# Tuning a minibinder against CheW2, side chain by side chain

A lone arginine stands out on one largely hydrophobic face of CheW2, a chemotaxis protein from Paracoccaceae. It sits in a loop beside a valine and a proline, with valine-rich strands and an alanine-rich helix completing the site. Our binder is a 66-residue protein with three helices.

The target sequence: MSNIIDLKSAAMMTVVTMRLGRQMLAIPASALREILDPLPVTRVPTADRSVWGVINVRGAVVPVAELRFAFGIAEESRTEASKMLVVEVDLAGEPLVVAVAADAVLEVSELDRAAMEPLPPKGSSWPQSFVQGVFRTRKGLLLLPHLSNIFAAQASAAGVAVA

The starting binder: SSRLEEMFRELEEASEAADRGEYGSMEERVKKALEILEKYFGPDSPETKNVYRFFNMAYRAAKRRQ

A model of the two together, with the target as the first chain:
């Protein structure tokens, strides 16, 4: 019986909610290294205008990935609410540290993984492999992205994106 | 440092070359930026490996177009 309580404890996850356009995304706190005010992004050349760049974080070079393209979200100008989240993901068994831009960082909350629902099959154009699941909240649907899958797929797709 | 600033400058100029369709110049500048990175952090450092994984994905993408 203690295993049931331990399993429920292990199913809870702390997340930071970020916003891209009208979409709310949950970033696991365990993957999050820091939240920064936006830094100047130096573009890395791609032909499809995907914004893959680098930033200088106190003398460290941190790649920047653009999640908007994975979810078909239009670019927005930076505002006072804009942030960058430095995340660490496991990609092919090795850590990859990447910054992602957010239109806002909204809150920190606890989610029950057992309450996670699959991405609705109708009304969604997003690849199932980019989404671990969704959570229903008082503010609407909160999407838990599969960051390592997105980063790997964007690199492959962006590699053929020269117009 | 001035070396790190040079790395960022080479990437900016590579992106401008790509905007103009000058993919040979773009490739040369990306290679230079990666060489500076290696000299600055060391070829086997976690910083270098992290950036190489990211740059190699983007670099391979741009190279396929040439």
């Amino acid at each position: 019986m203690s295993n049931i309580i331990d399993l429920k404890s292990a199913a809870m996850m702390t997340v930071v909610t970020m916003r891209l356009g009208r979409q709310m995304l949950a970033i696991p706190a365990s993957a999050l290294r820091e939240i920064l005010d936006p830094l100047p992004v130096t573009r890395v050349p791609t032909a499809d205008r995907s914004v893959w760049g680098v930033i200088n974080v106190r003398g460290a070079v941190v790649p920047v990935a653009e999640l908007r393209f994975a979810f078909g979200i239009a670019e927005e100008s930076r505002t006072e609410a804009s942030k960058m989240l430095v995340v660490e993901v496991d990609l092919a068994g090795e850590p990859l540290v990447v910054a992602v831009a957010a239109d806002a960082v909204l809150e920190v909350s606890e989610l029950d993984r057992a309450a996670m629902e699959p991405l609705p099959p109708k009304g969604s154009s997003w690849p199932q492999s980019f989404v671990q699941g969704v959570f229903r909240t008082r503010k609407g649907l909160l999407l838990l992205p599969h960051l390592s899958n997105i980063f790997a797929a964007q690199a492959s797709a962006a590699g053929v994106a020269v117009a | 440092s001035s070396r790190l600033e040079e790395m960022f400058r080479e990437l900016e100029e590579a992106s401008e070359a790509a905007d103009r369709g000058e993919y040979g110049s773009m490739e040369e500048r990306v290679k230079k930026a990666l060489e500076i990175l290696e000299k600055y952090f060391g070829p086997d450092s976690p910083e270098t490996k992290n950036v190489y994984r990211f740059f190699n994905m983007a670099y391979r993408a741009a190279k396929r177009r040439q």

All structures and changes in binding described here come from computation, not experiment.

At the start, the binder's first helix lays Phe8 across the target's Thr42, Val54, Ile55, Asn56 and Val61. Its second helix passes the target's Pro45, and its third runs along the strands toward the target's helix. Each round mutates the parent sequence, meaning the best design so far, and is compared with it. Mutated residues always belong to the binder.

## Round 1: Ala33Ile

Ala33, in the second helix, makes no lasting contact with the target. With isoleucine there, the design ranks higher and becomes the parent sequence.

Ile33 packs against the target's Val44 and Pro45, and the binder shifts, bringing its Leu11 onto Val44 too. The longer hydrocarbon side chain probably fills space that alanine leaves empty beside this hydrophobic stretch of loop.

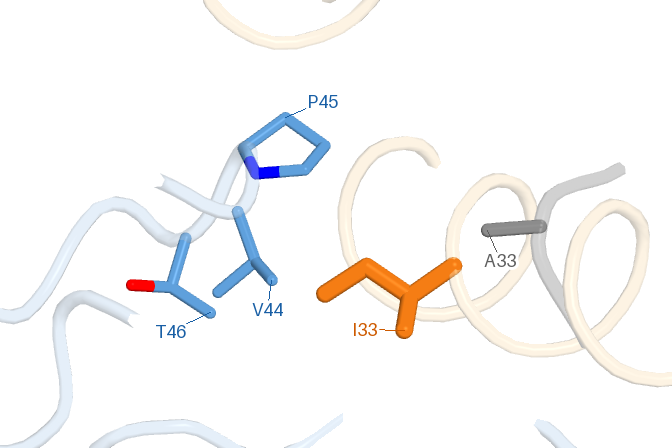
Ala33Ile near the target's Val44, Pro45 and Thr46, with the old side chain gray, the new one orange and target residues blue. Only one of the repeated predictions is pictured each time, with dashes for its possible hydrogen bonds; only those that persist from model to model count as bonds in the text.

## Round 2: Val30Ile/Ala58Gly

Val30, in the second helix, grazes the target's Ala158 and Gly159. Ala58, in the third, brushes those residues plus Ala155 and Val160. The pair is predicted to impair binding severely.

Ile30 finds no steady partner, Gly58 only skims the target's helix, and a backbone hydrogen bond from binder Glu47 to target Val61 disappears. Glycine may weaken the third helix, but either mutation could be responsible.

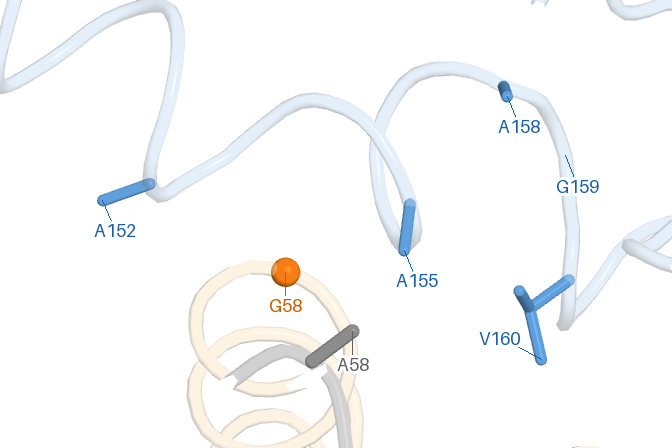
Ala58Gly beside the target's Ala155, Ala158, Gly159 and Val160.

## Round 3: Ala58Tyr

Ala58, with its light touch on the target's helix, now changes alone. Tyrosine is predicted to be beneficial and is carried forward.

Tyr58 packs against the target's Val51, Gln154, Ala155 and Ala158, while binder Arg53 gains a salt bridge to target Glu94. The small target alanines seem to leave room for tyrosine to span the gap between loop and helix, though size may be only part of its advantage.

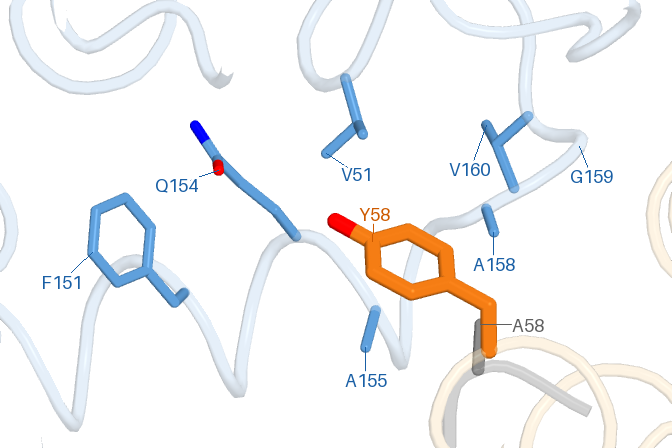
Ala58Tyr among the target's Val51, Gln154, Ala155 and Ala158.

## Round 4: Ala61Phe

Ala61, a turn further along the third helix, rests on the target's Ala155. The phenylalanine variant ranks far lower.

Phe61 has no stable target contact, and the binder's first helix loses contacts with the target's Val44 and Pro45. A ring may be too large for this spot, unsettling the fit elsewhere.

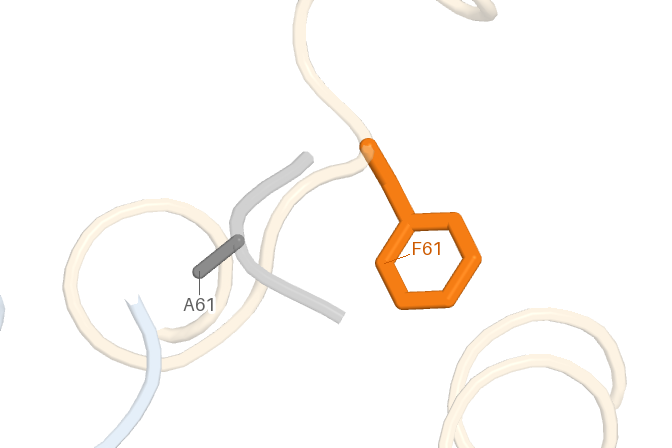
Ala61Phe, with no target residue near enough to show.

## Round 5: Leu11Gln/Val51Asp

Leu11, in the first helix, packs on the target's Val44, and the binder's Val51, in the third, meets the target's Val61 and Pro63. Together the mutations are predicted to be strongly deleterious.

The binder has no reliable modelled position. Both changes put polar groups against hydrocarbon, where they would probably lose water without gaining a partner, but their effects cannot be separated.

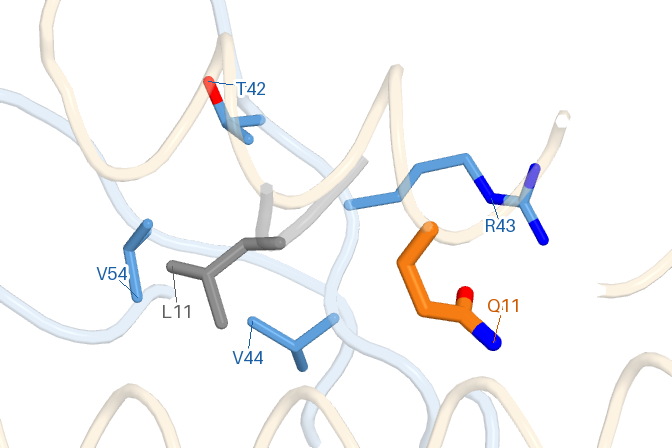
Leu11Gln near the target's Thr42, Arg43, Val44 and Val54.

## Round 6: Phe54Ile/Tyr58Arg

Phe54, in the third helix, covers the target's Val51, Pro63, Leu91 and Val98, while Tyr58 leans on the target's Val51 and helix. This variant falls far below the parent sequence.

No convincing arrangement of the complex emerges. Removing both rings and bringing a charge to a mostly nonpolar surface plausibly undermines the packing, though neither mutation can be singled out.

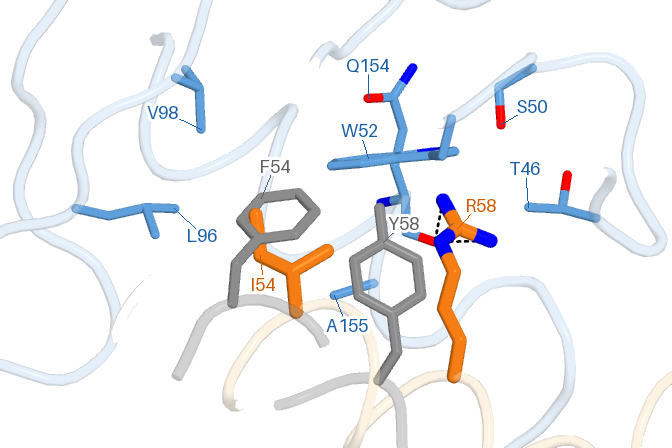
Phe54Ile/Tyr58Arg with the target's Trp52, Leu96, Val98, Gln154 and Ala155.

## Round 7: Glu12Thr/Ser15Ala

Both positions lie in the first helix. Glu12 hydrogen-bonds to the backbone of the target's Arg43, and Ser15 to the backbone of Arg43 and Val44. The pair is predicted to improve binding and joins the parent sequence.

Thr12 only brushes the target's Thr42 and Arg43, while Ala15 packs on Arg43 and Val44. Elsewhere, binder Tyr58 gains a hydrogen bond to target Ser50. The lost bonds evidently are dispensable in this combination. Alanine's preference for helices may help, but the credit belongs to the pair.

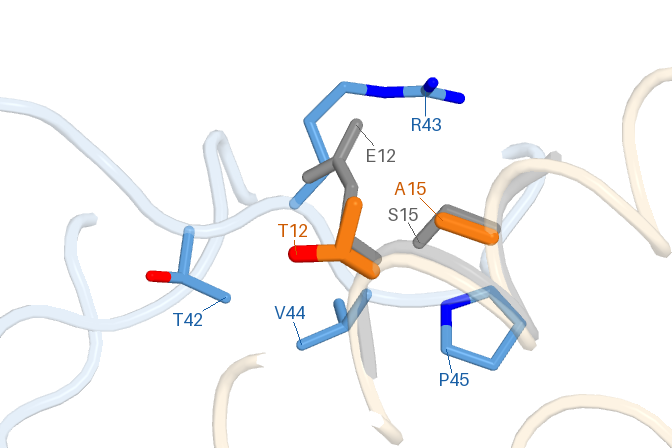
Glu12Thr/Ser15Ala along the target's Thr42, Arg43, Val44 and Pro45.

## Round 8: Met26Ile/Lys32Phe

In the second helix, Met26 touches the target's Thr46 and Ala158, and Lys32 just reaches its Pro45. The design ranks much lower with these mutations.

Neither new residue holds a target contact, and the backbone bond from binder Glu47 to target Val61 is lost. Isoleucine may lack methionine's flexible reach, although Phe32 could equally be the cause.

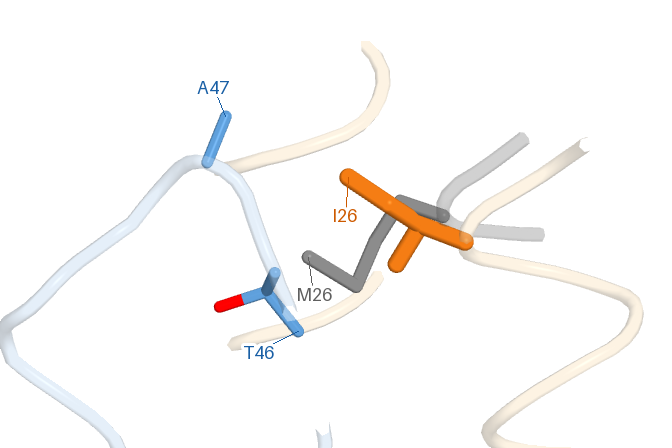
Met26Ile near the target's Thr46 and Ala47.

## Round 9: Phe54Leu

Phe54 now sits against the target's Val51, Pro63, Leu96 and Val98. Leucine is predicted to impair binding, though not drastically.

Leu54 keeps the other partners but misses Val98, and neighbouring binder Arg53 loses its hydrogen bond to the backbone of target Leu91. Leucine has suitable chemistry but probably fills this hydrophobic patch less fully than a ring.

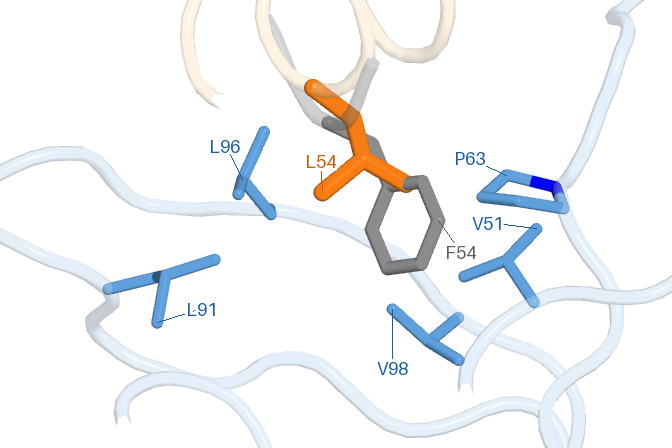
Phe54Leu against the target's Val51, Pro63, Leu96 and Val98.

## Round 10: Asn50Phe

Asn50, early in the third helix, packs on the target's Val97 and hydrogen-bonds to its backbone. The predicted effect of phenylalanine is highly deleterious.

The binder's placement becomes uncertain. Even among hydrophobic side chains, a strand's exposed backbone needs polar partners, and a phenyl ring likely crowds it while offering no hydrogen bond.

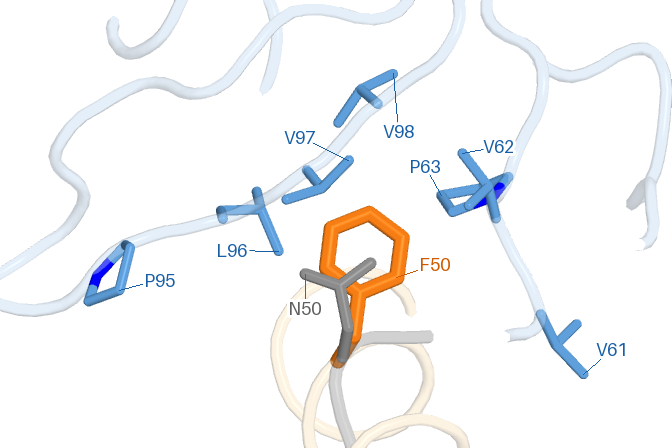
Asn50Phe beside the target's Pro95, Leu96, Val97 and Val98.

## Round 11: Pro46Phe

Pro46, in the loop before the third helix, lightly touches the target's Ala60. Swapping it for phenylalanine drops the design far down the ranking.

Phe46 does reach the target's Val97, but adjacent binder Glu47 loses its backbone bond to target Val61. Proline's rigidity may hold the loop in shape for that bond.

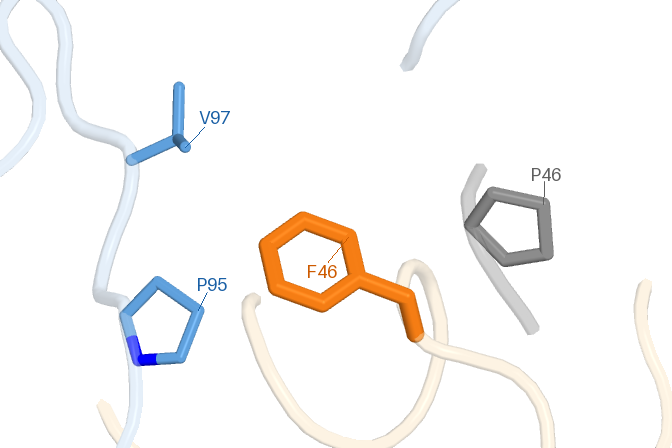
Pro46Phe near the target's Pro95 and Val97.

## Round 12: Ala62Lys

Ala62, late in the third helix, has no regular partner on the target. Lysine is predicted to impair binding sharply.

Lys62 has no partner either. The binder's Leu4 slips off target Asn56 and its Arg53 loses the bond to target Leu91, but the contacts do not reveal why.

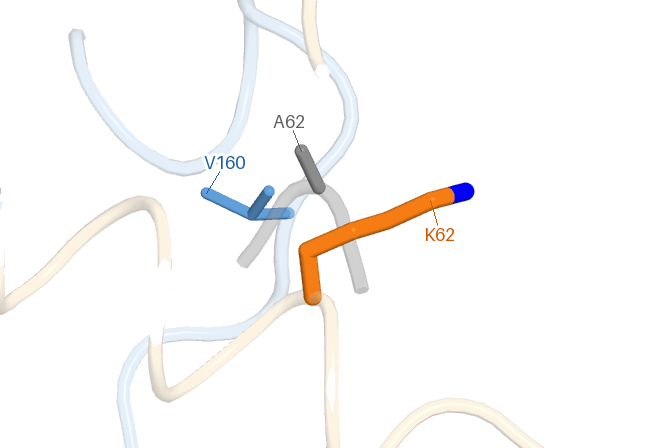
Ala62Lys near the target's Val160.

## Round 13: Asp19Gln

Asp19, in the first helix, forms a salt bridge with the site's lone arginine, Arg43. The glutamine variant ranks far below the parent sequence.

Gln19 makes no steady contact, and binder Leu11 and Ala14 come away from the target's Val44 and Pro45. The charge pair probably anchors this helix to the loop in a way a neutral amide cannot.

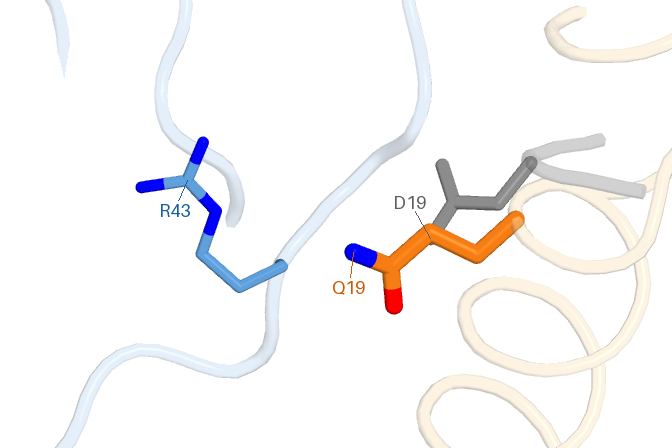
Asp19Gln opposite the target's Arg43.

## Round 14: Ala15Gly/Arg29Lys

Ala15 packs on the target's Arg43 and Val44, and Arg29, in the second helix, lies against its Pro45 and Thr46. The combination is predicted to be very deleterious.

Lys29 keeps arginine's partners, whereas Gly15 only grazes the loop. That points tentatively to glycine, which removes a packing methyl group and tends to loosen helices, but lysine is not cleared.

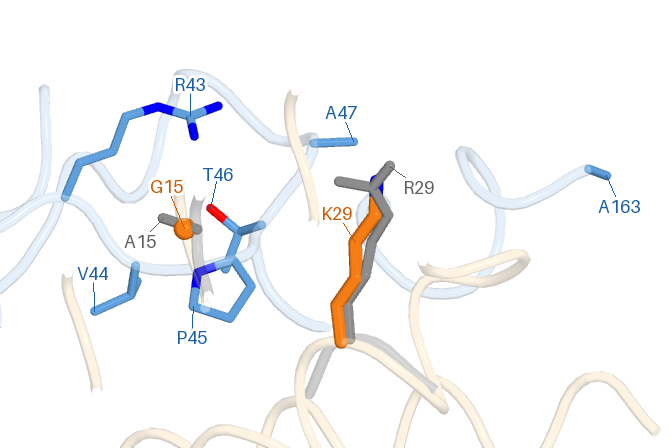
Ala15Gly/Arg29Lys along the target's Arg43, Val44, Pro45 and Thr46.

## Round 15: Val51Tyr

The binder's Val51 nestles against the target's Val61 and Pro63. With tyrosine in its place, the design ranks much lower.

Tyr51 keeps Pro63 but trades Val61 for the target's Val54, and binder Phe8 and Glu47 also lose hold of Val61. The position appears to need a compact nonpolar side chain that lets its neighbours stay close to the strand.

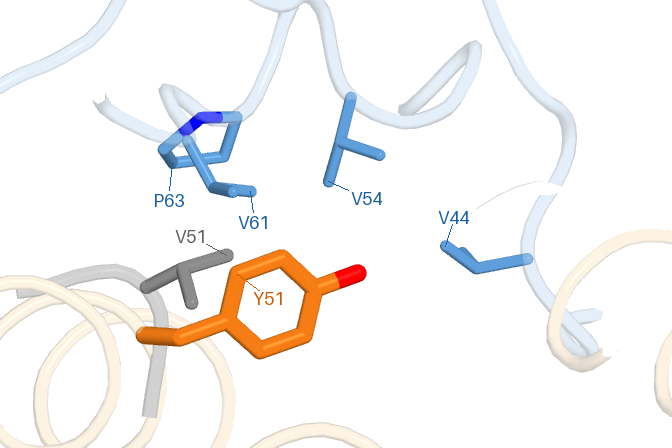
Val51Tyr among the target's Val44, Val54, Val61 and Pro63.

## Round 16: Arg29Phe

Arg29, which lies along the target's Pro45 and Thr46, now changes alone. A large predicted loss of binding follows.

No trustworthy binding geometry is found. A stiff ring may be unable to follow the loop as arginine's flexible chain does. Charge alone may not suffice either, since the variant containing Lys29 also ranks far lower.

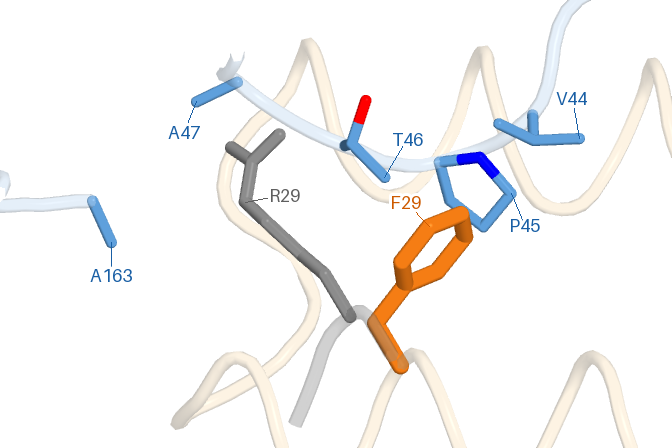
Arg29Phe beside the target's Val44, Pro45, Thr46 and Ala47.

## Round 17: Leu11Ile/Phe55Leu

Leu11 touches the target's Val44, and Phe55, in the third helix, packs on the target's Val44, Val51 and Val54. The pair is predicted to impair binding heavily.

Ile11 keeps Val44 and adds the target's Thr42, but Leu55 leaves the valines and merely brushes the target's Thr46. Losing the ring looks the likelier cause, although neither change is tested alone.

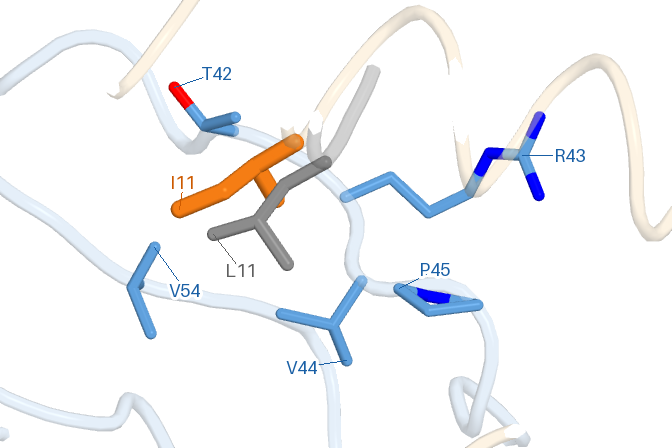
Leu11Ile near the target's Thr42, Val44 and Val54.

## Round 18: Ile33Val

Ile33 packs against the target's Val44 and Pro45. Valine, just one carbon smaller, ranks far lower.

Val33 has no lasting target contact, and the binder shifts, pulling its Ala14 and Ala15 off the target's Pro45 and Val44. Like the original alanine, valine seems too short to reach the loop.

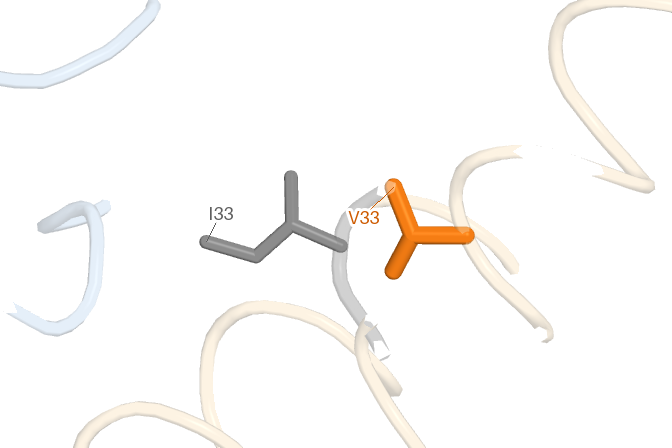
Ile33Val, with no target residue close enough to appear.

## Round 19: Tyr58Phe

Tyr58 packs on the target's Val51 and helix and hydrogen-bonds to its Ser50. Removing the hydroxyl is predicted to be strongly deleterious.

Phe58 still meets the target's Gln154, Ala155 and Ala158, but swaps Val51 for Trp52 and cannot bond to Ser50. The hydroxyl probably helps position the ring, so bulk alone does not explain tyrosine's advantage.

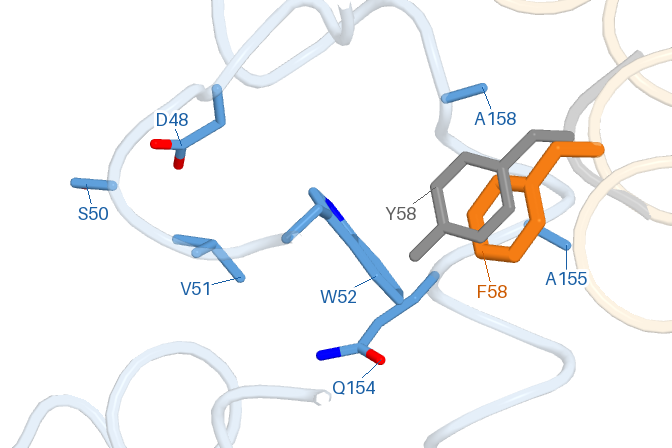
Tyr58Phe with the target's Ser50, Val51, Trp52, Gln154, Ala155 and Ala158.

## What CheW2 wants from a binder

The best design carries Glu12Thr/Ser15Ala/Ala33Ile/Ala58Tyr. It ranks far higher than the starting binder, with a confidently predicted interface.

The final sequence: SSRLEEMFRELTEAAEAADRGEYGSMEERVKKILEILEKYFGPDSPETKNVYRFFNMYYRAAKRRQ

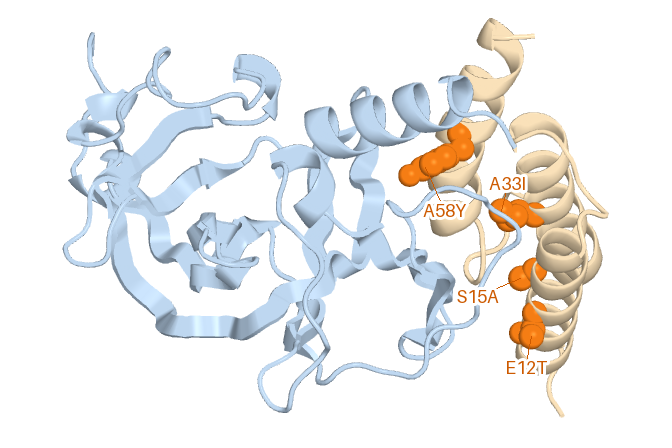
The final complex, with the target pale blue, the binder pale orange and the side chains that differ from the start as orange spheres.

The predictions favor closely fitted hydrophobic side chains at the centre. On the binder, that means isoleucine at 33 against the target's Val44 and Pro45, compact valine at 51, and phenylalanine at 54 and probably 55. Binder Phe8, never varied, and Leu11 complete this surface.

Around it, they favor specific polar pairings: binder Asp19 with target Arg43, Asn50 with the backbone of target Val97, and Tyr58 with target Ser50. The binder's Glu47 backbone should stay bonded to target Val61, apparently helped by Pro46 next door. Binder Thr12 and Ala15 suit the arginine's loop as a pair, and Arg29 is worth keeping beside the target's Pro45.

They disfavor rings at binder positions 29, 46, 50, 51 and 61, lysine at 62, and shorter side chains at 33 and 54. Helix glycines and polar residues in the hydrophobic centre also look risky, though that evidence comes only from paired mutations.